An aspartate sits beside a tyrosine on a helix of the target, placing a negative charge next to a broad aromatic ring. The target is a winged helix-turn-helix transcriptional regulator from Zhenpiania hominis, or possibly one domain of it, and the binder is a 79-residue minibinder. Nothing here was measured: all structures and effects on binding are a model's predictions.

Target sequence: MTIKQDIERYYNFWFTTDKIYDTWAKKQGISINELFVLFVIAENPNTCTQQRICQKLLLPKQTVNSILLKFEKEGYVKKQPSKQDRRSKILTFTEEGQRYADGILLRLYDIEGTALYNMNPEVRTALLDGFDAFLEVLRQAFEDAES

Starting design: GKEEKLKEIKELIEELSPLPKLMFFIYLARLFRYLGEGKESNYDHIQESLIEYIEKKIPKYDEEDKEIANKVLEVLKRN

Predicted starting complex, target first:
Amino acid sequence: MTIKQDIERYYNFWFTTDKIYDTWAKKQGISINELFVLFVIAENPNTCTQQRICQKLLLPKQTVNSILLKFEKEGYVKKQPSKQDRRSKILTFTEEGQRYADGILLRLYDIEGTALYNMNPEVRTALLDGFDAFLEVLRQAFEDAES
Amino acid sequence: GKEEKLKEIKELIEELSPLPKLMFFIYLARLFRYLGEGKESNYDHIQESLIEYIEKKIPKYDEEDKEIANKVLEVLKRN
């Protein structure tokens, strides 16, 4: 298999993965960006700020703000002043928002876990080890090119 | 109380196969968190969701996992 074919498979993997998640998010009644915002808030209980969401997801401030305003209007998210940075607001789920997020995210985790653990174990290990190795080489290649 | 119930479940799930163990632990971690935060509505919702999840998954488990899962259900349904 040529290096060109490998690169094409690599791009196809990322584009196909995005499409799989986008399709599933639509079936849950949300956008893929909304799904990922829910994930970041859930993974950072009592410490999540709008800035952290923007940085983690590489999304523009206006995009994240629009999603957070929607979640506030729906009664899912509230803002509280941070004691560590009074100009920052901590984003937390309301009780209803936590229920909503849990419903979506627990289903997602089950799907992802089932897919991963239904793989042949040797292939799964090779895949995950390959990801680790490739990310290190990829990071270094980008850094070297910037020199 | 609820804390003792969750600790009993935590011990039971240690013997589960990797995937059921992971999923039960994810639910359990939420139950411990909501209990500690006094979020009774969220706790009750997750407890019911876990019961429903287990009942849906049990037919697909091997016999050892089924036995453990049924014990977890018994503990969850105990008042």
């Amino acid at each position: 298999m040529t290096i060109k074919q490998d690169i094409e498979r690599y791009y196809n993997f990322w584009f196909t993965t995005d499409k799989i998640y986008d399709t599933w998010a639509k079936k849950q009644g949300i956008s893929i960006n909304e799904l990922f915002v829910l994930f970041v808030i859930a993974e950072n209980p009592n410490t999540c700020t709008q800035q952290r969401i923007c940085q983690k997801l590489l999304l523009p401030k206006q995009t994240v703000n629009s999603i957070l305003l929607k979640f506030e209007k729906e009664g899912y998210v509230k803002k509280q002043p941070s004691k560590q940075d009074r100009r920052s607001k901590i984003l937390t789920f309301t009780e209803e928002g936590q229920r909503y997020a849990d419903g979506i995210l627990l289903r997602l985790y089950d799907i992802e876990g089932t897919a991963l653990y239904n793989m042949n174990p040797e292939v799964r290990t090779a895949l995950l080890d390959g990801f680790d190795a490739f990310l290190e080489v990829l990071r270094q290649a980008f850094e070297d090119a910037e020199s | 109380g609820k804390e003792e119930k969750l600790k009993e479940i935590k011990e039971l799930i240690e013997e589960l196969s990797p995937l059921p163990k992971l999923m039960f632990f994810i639910y359990l971690a939420r139950l411990f968190r909501y209990l500690g935060e006094g979020k009774e509505s969220n706790y009750d919702h997750i407890q019911e969701s876990l019961i429903e999840y287990i009942e849906k998954k049990i037919p697909k488990y091997d016999e050892e996992d089924k036995e453990i899962a049924n014990k977890v259900l018994e503990v969850l349904k105990r008042n």

The binder met the target through its second and third helices. Each trial began from the best design so far, initially this starting design.

## Trial 1: Tyr53 to Arg

With Tyr53 changed to Arg, the target was predicted to be engaged far worse than by the starting design. Tyr53, on the binder's third helix, had packed against the target's Asp110 and hydrogen-bonded to it. Arginine might seem a natural partner for aspartate, but the variant could not be placed reliably on the target, leaving no new contacts to interpret.

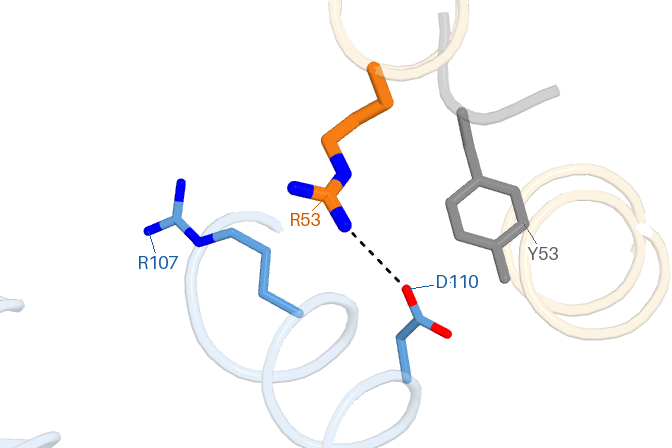
Tyr53 to Arg near the target's Arg107 and Asp110, with the old side chain gray, the new one orange and target residues blue. The close-ups each come from a single predicted structure, whose polar contacts are dashed; the text goes by what most predictions agree on, which may be fewer bonds.

## Trial 2: Lys57 to Pro

In simulations of the complex, the Lys57 to Pro variant was predicted to bind less favorably than the starting design. Lys57, one helical turn beyond Tyr53, had formed a salt bridge with the target's Asp110. Proline made no lasting contact, and the binder's Pro18, Leu19 and Met23 each lost some packing. Proline has no charge and tends to distort helices, so both effects may have contributed.

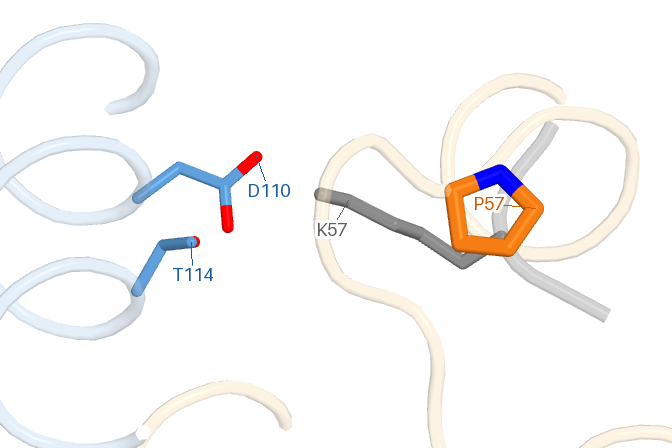
Lys57 to Pro, with the target's Asp110 and Thr114.

## Trial 3: Tyr27 to Ala

With the starting design as the baseline, Tyr27 to Ala sharply lowered predicted affinity. Tyr27, on the binder's second helix, had rested against the target's Leu106, and with alanine the binding position became uncertain. A methyl group probably could not cover the leucine as the ring had.

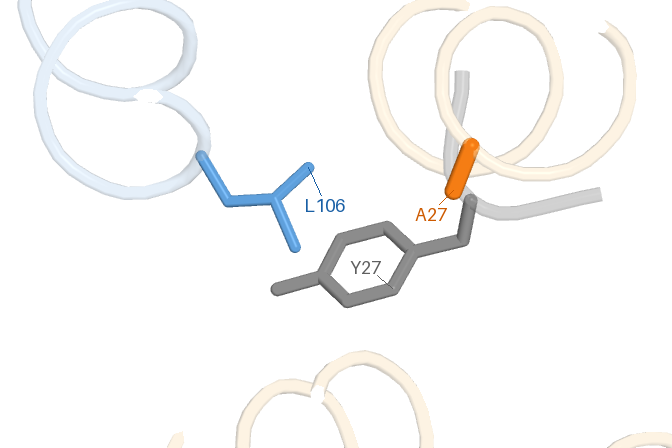
Tyr27 to Ala, with the target's Leu106.

## Trial 4: Ile46 to Tyr

If Ile46 was changed to Tyr, the binder was expected to bind much worse. The isoleucine, on the third helix, had packed against the target's Asp102. No trustworthy arrangement emerged with tyrosine, perhaps because its larger ring crowded the space between the two proteins.

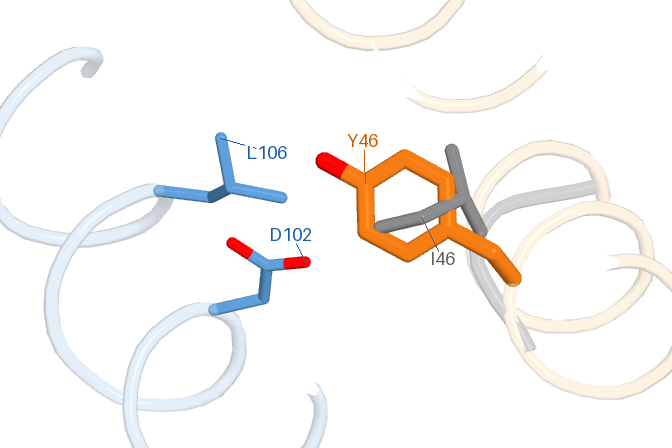
Ile46 to Tyr, with the target's Asp102 and Leu106.

## Trial 5: Tyr34 to Thr

Under Tyr34 to Thr, computed binding was far worse. From the binder's second helix, Tyr34 had hydrogen-bonded to the target's Gln98 and Asp102 while packing on Gln98. The variant found no dependable placement. Threonine also carries a hydroxyl, but likely holds it too close to the backbone to reach those partners.

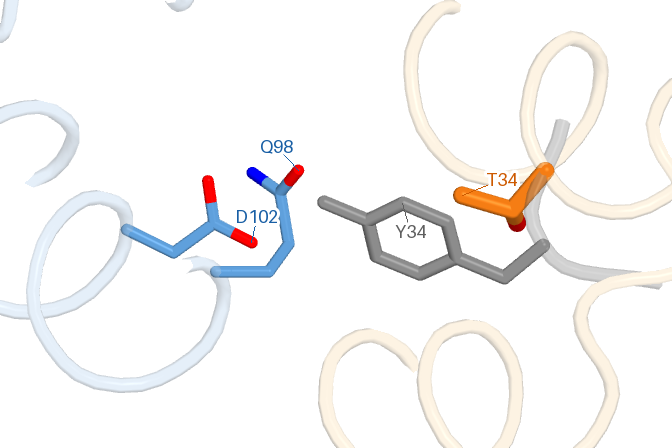
Tyr34 to Thr, with the target's Gln98 and Asp102.

## Trial 6: Arg30 to Tyr and Tyr53 to Thr

With Arg30 to Tyr and Tyr53 to Thr in place, the target was predicted to be engaged much more poorly. Arg30, on the second helix, had formed a salt bridge with the target's Asp102 and packed on Leu106, while Tyr53 had held the target's Asp110. The modelled complex was unreliable, and because partners of both aspartates changed together, neither edit could be blamed alone.

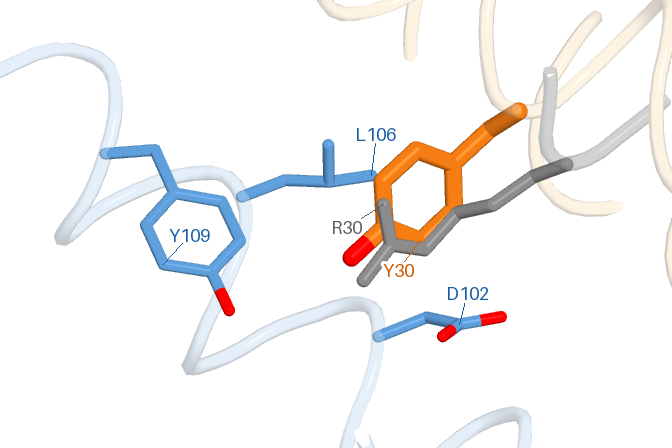
Arg30 to Tyr, with the target's Asp102, Leu106 and Tyr109.

## Trial 7: Ile26 to Gln and Glu67 to Lys

In simulations, the variant combining Ile26 to Gln and Glu67 to Lys was predicted to bind more favorably than the starting design. On the second helix, glutamine packed against the target's Tyr109 as isoleucine had. Position 67, on the binder's fourth helix, had no persistent contact with the target before or after. The contacts did not explain the gain, and neither edit could be credited separately. Both were carried forward.

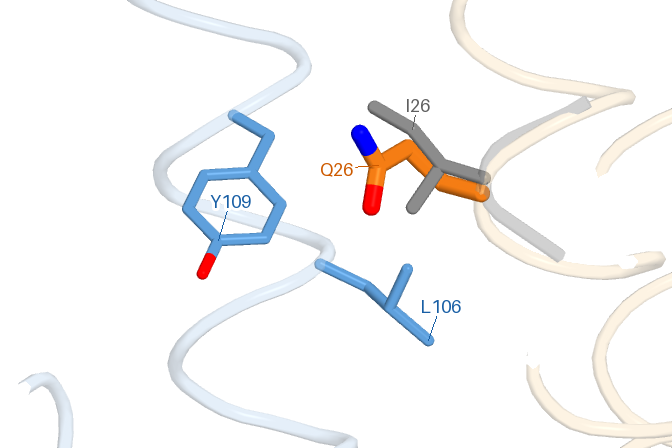
Ile26 to Gln, with the target's Leu106 and Tyr109.

## Trial 8: His45 to Tyr

Against the best design so far, His45 to Tyr raised predicted affinity. Both residues packed against the target's Arg99 from the binder's third helix. The partner was unchanged, but tyrosine's larger, electron-rich ring may have been a better surface for the long, positively charged arginine. The edit was kept.

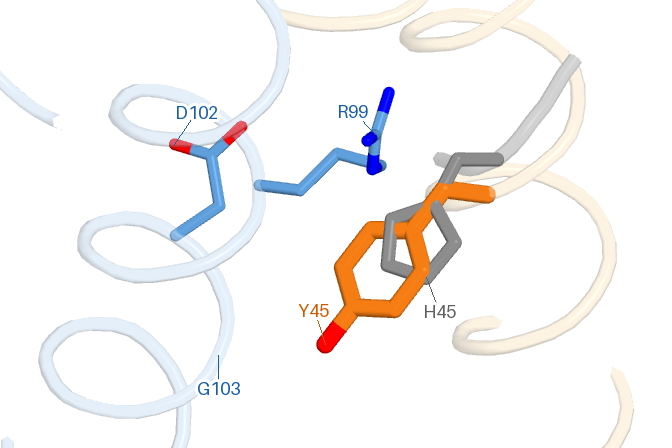
His45 to Tyr, with the target's Arg99, Asp102 and Gly103.

## Trial 9: Leu19 to Met

If Leu19 became Met, the binder was expected to bind about equally well. In the best design so far, Leu19, early in the second helix, packed on the target's Gly113 and Thr114. Methionine also reached Asp110 and Tyr117, and the binder's Leu22 came against the target's Tyr109. The wider contact brought no clear benefit, so leucine stayed.

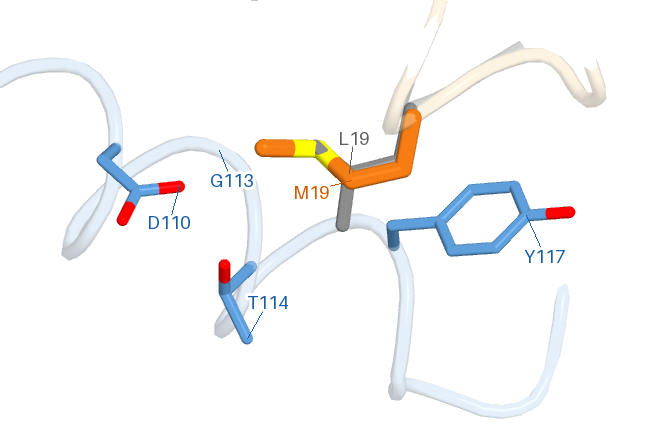
Leu19 to Met, with the target's Asp110, Gly113, Thr114 and Tyr117.

## Trial 10: Leu19 to Glu

Under Leu19 to Glu, predicted binding was essentially unaffected. Glutamate kept leucine's packing on the target's Gly113, added Tyr117 and hydrogen-bonded to Thr114, but brought its negative charge close to Asp110. Gains and repulsion may have cancelled, or the position may simply have been tolerant. The edit was not adopted.

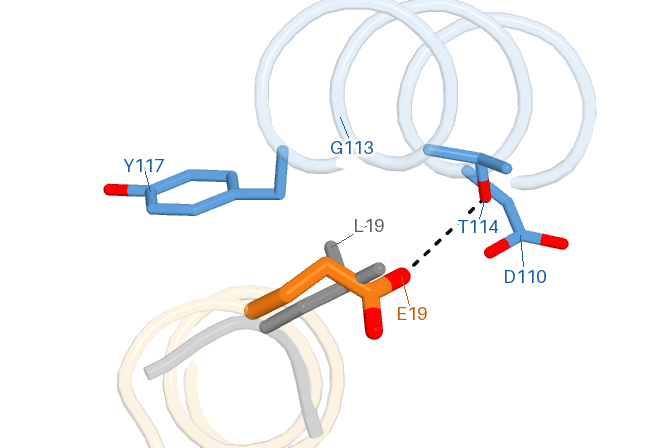
Leu19 to Glu, with the target's Asp110, Gly113, Thr114 and Tyr117.

## Trial 11: Tyr53 to Gln

With Tyr53 changed to Gln, modelled engagement was far worse than for the best design so far. Glutamine can donate hydrogen bonds, yet it did not maintain tyrosine's contact with the target's Asp110. The binder's Leu19 also lost the target's Gly113, and Met23 lost Tyr109 and Asp110, suggesting that the ring had supported neighboring packing.

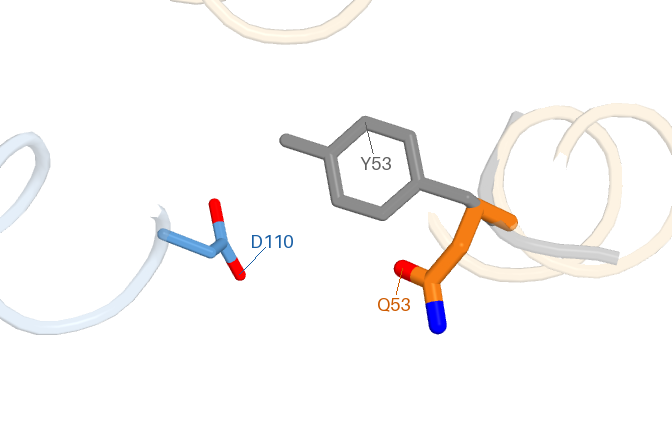
Tyr53 to Gln, with the target's Asp110.

## Trial 12: Leu19 to Phe

In simulations, the Leu19 to Phe variant was predicted to bind about as favorably as the best design so far. The ring added the target's Asp110 and Tyr117 to leucine's contacts, while the binder's Pro18 lost its packing on Tyr117. Flexible, acidic and aromatic replacements had now fared alike, pointing to a permissive position. Leucine remained.

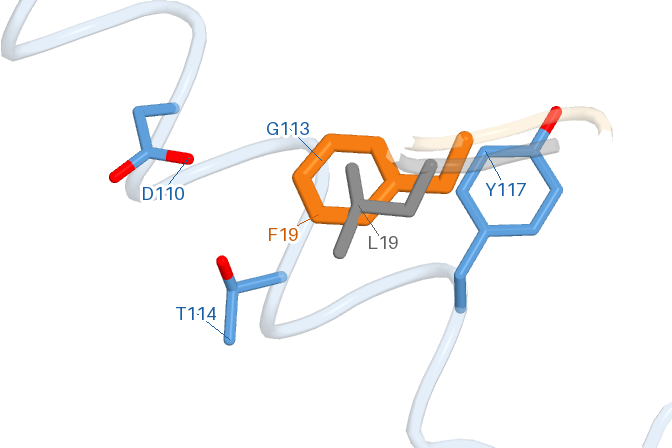
Leu19 to Phe, with the target's Asp110, Gly113, Thr114 and Tyr117.

## Trial 13: Tyr27 to Phe and Arg33 to Met

Relative to the best design so far, Tyr27 to Phe together with Arg33 to Met lowered predicted affinity. Phenylalanine preserved the packing on the target's Leu106. Arg33, on the second helix, had only grazed the target's Pro45 and Gln98, and methionine made no regular contact. The cost could have come from losing the hydroxyl, the arginine or both.

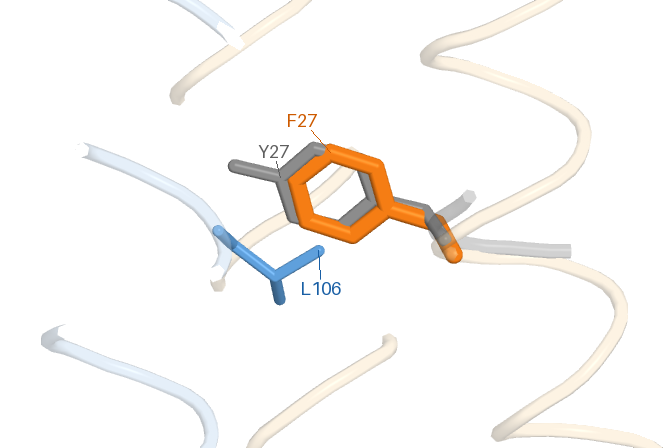
Tyr27 to Phe, with the target's Leu106.

## Trial 14: Leu22 to Tyr

If Leu22 was replaced by Tyr, the binder was expected to bind better. Leucine, on the second helix, had made no sustained contact, whereas tyrosine packed against the target's Tyr109, joining the binder's Met23 and Gln26. The longer aromatic side chain plausibly covered ring surface that leucine could not consistently reach. This edit was carried forward.

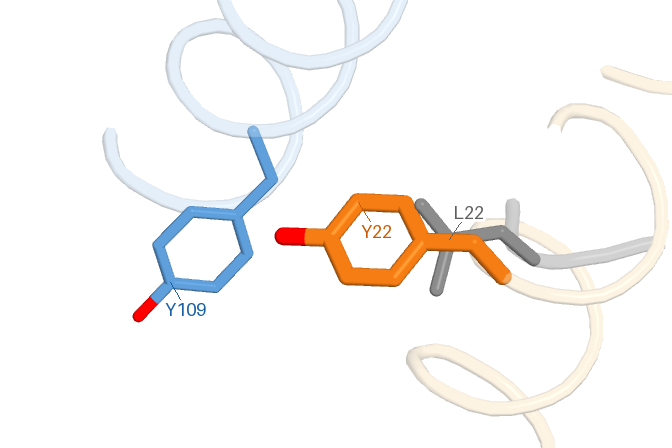
Leu22 to Tyr, with the target's Tyr109.

## Trial 15: Arg30 to Ile

Under Arg30 to Ile, computed binding was much worse. Isoleucine packed on the target's Asp102 and Leu106 but could not form arginine's salt bridge. The binder's Arg33 took up a bridge to Asp102, and its Asn42 gained a hydrogen bond to Arg99. However, the binder's Tyr34 lost its hydrogen bond to Gln98, and Asn42 and Ile46 lost packing. Arg30 appeared to organize a network that a substitute bridge could not restore.

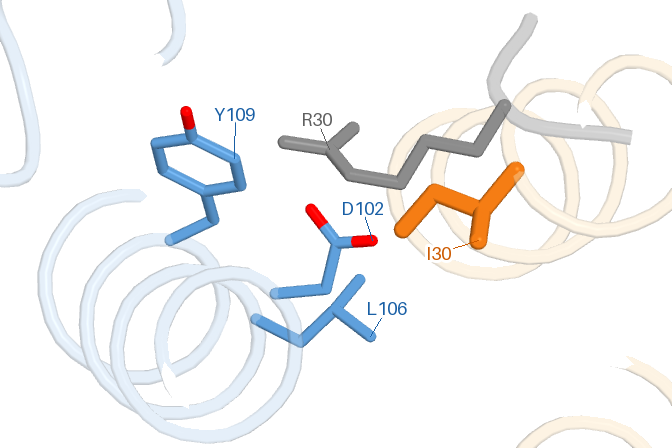
Arg30 to Ile, with the target's Asp102, Leu106 and Tyr109.

## Trial 16: Tyr53 to Arg

With Tyr53 to Arg in place, now alongside the retained edits, the target was predicted to be engaged far worse than by the best design so far. This time arginine formed a salt bridge with the target's Asp110, and the binder's Tyr22 gained contact with Gly113. Yet the binder's Met23 lost its packing on Tyr109 and Asp110, as in the glutamine variant. Complementary charge apparently could not replace the tyrosine's shape.

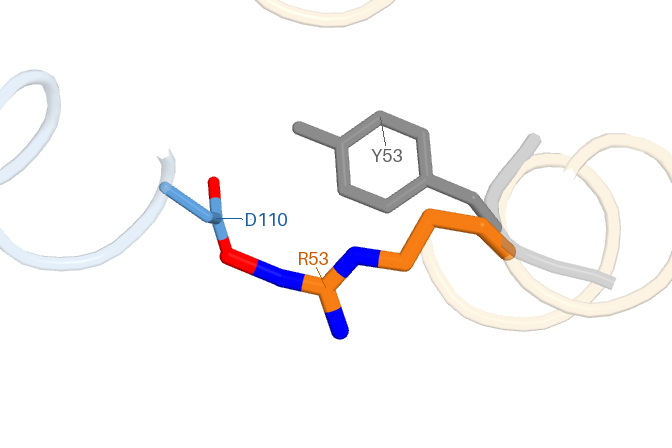
Tyr53 to Arg, with the target's Asp110.

The best design overall came from trial 14. It carried Leu22 to Tyr, Ile26 to Gln, His45 to Tyr and Glu67 to Lys, and was predicted to bind far better than the starting design, with a confidently modelled interface.

Final design: GKEEKLKEIKELIEELSPLPKYMFFQYLARLFRYLGEGKESNYDYIQESLIEYIEKKIPKYDEEDKKIANKVLEVLKRN

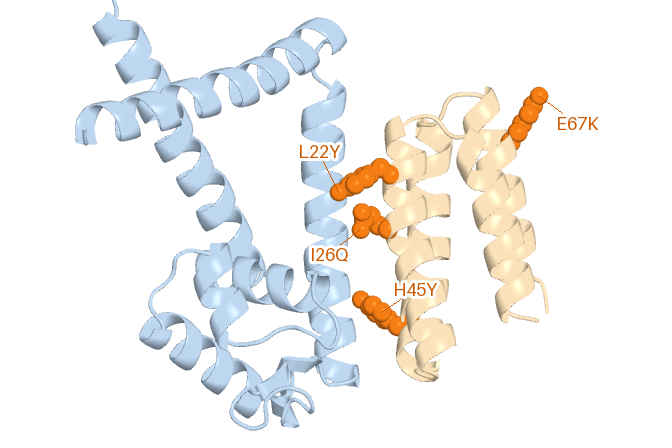
The final complex, with the target pale blue, the binder pale orange and side chains that differ from the start as orange spheres.

The predictions favored a binder that paired each of two target aspartates with both a positive charge and a tyrosine: the binder's Arg30 and Tyr34 for Asp102, and its Lys57 and Tyr53 for Asp110. They also favored aromatic rings at binder positions 22, 27 and 45, facing the target's Tyr109, Leu106 and Arg99, and isoleucine over tyrosine at position 46. Binder position 19 accepted varied chemistry, while Gln26 and Lys67 were supported only as a pair. The changes to avoid were shrinking Tyr27 or Tyr34, removing the charge of Arg30, putting proline at position 57, and trading Tyr53 for a flexible polar side chain, even one able to form a salt bridge.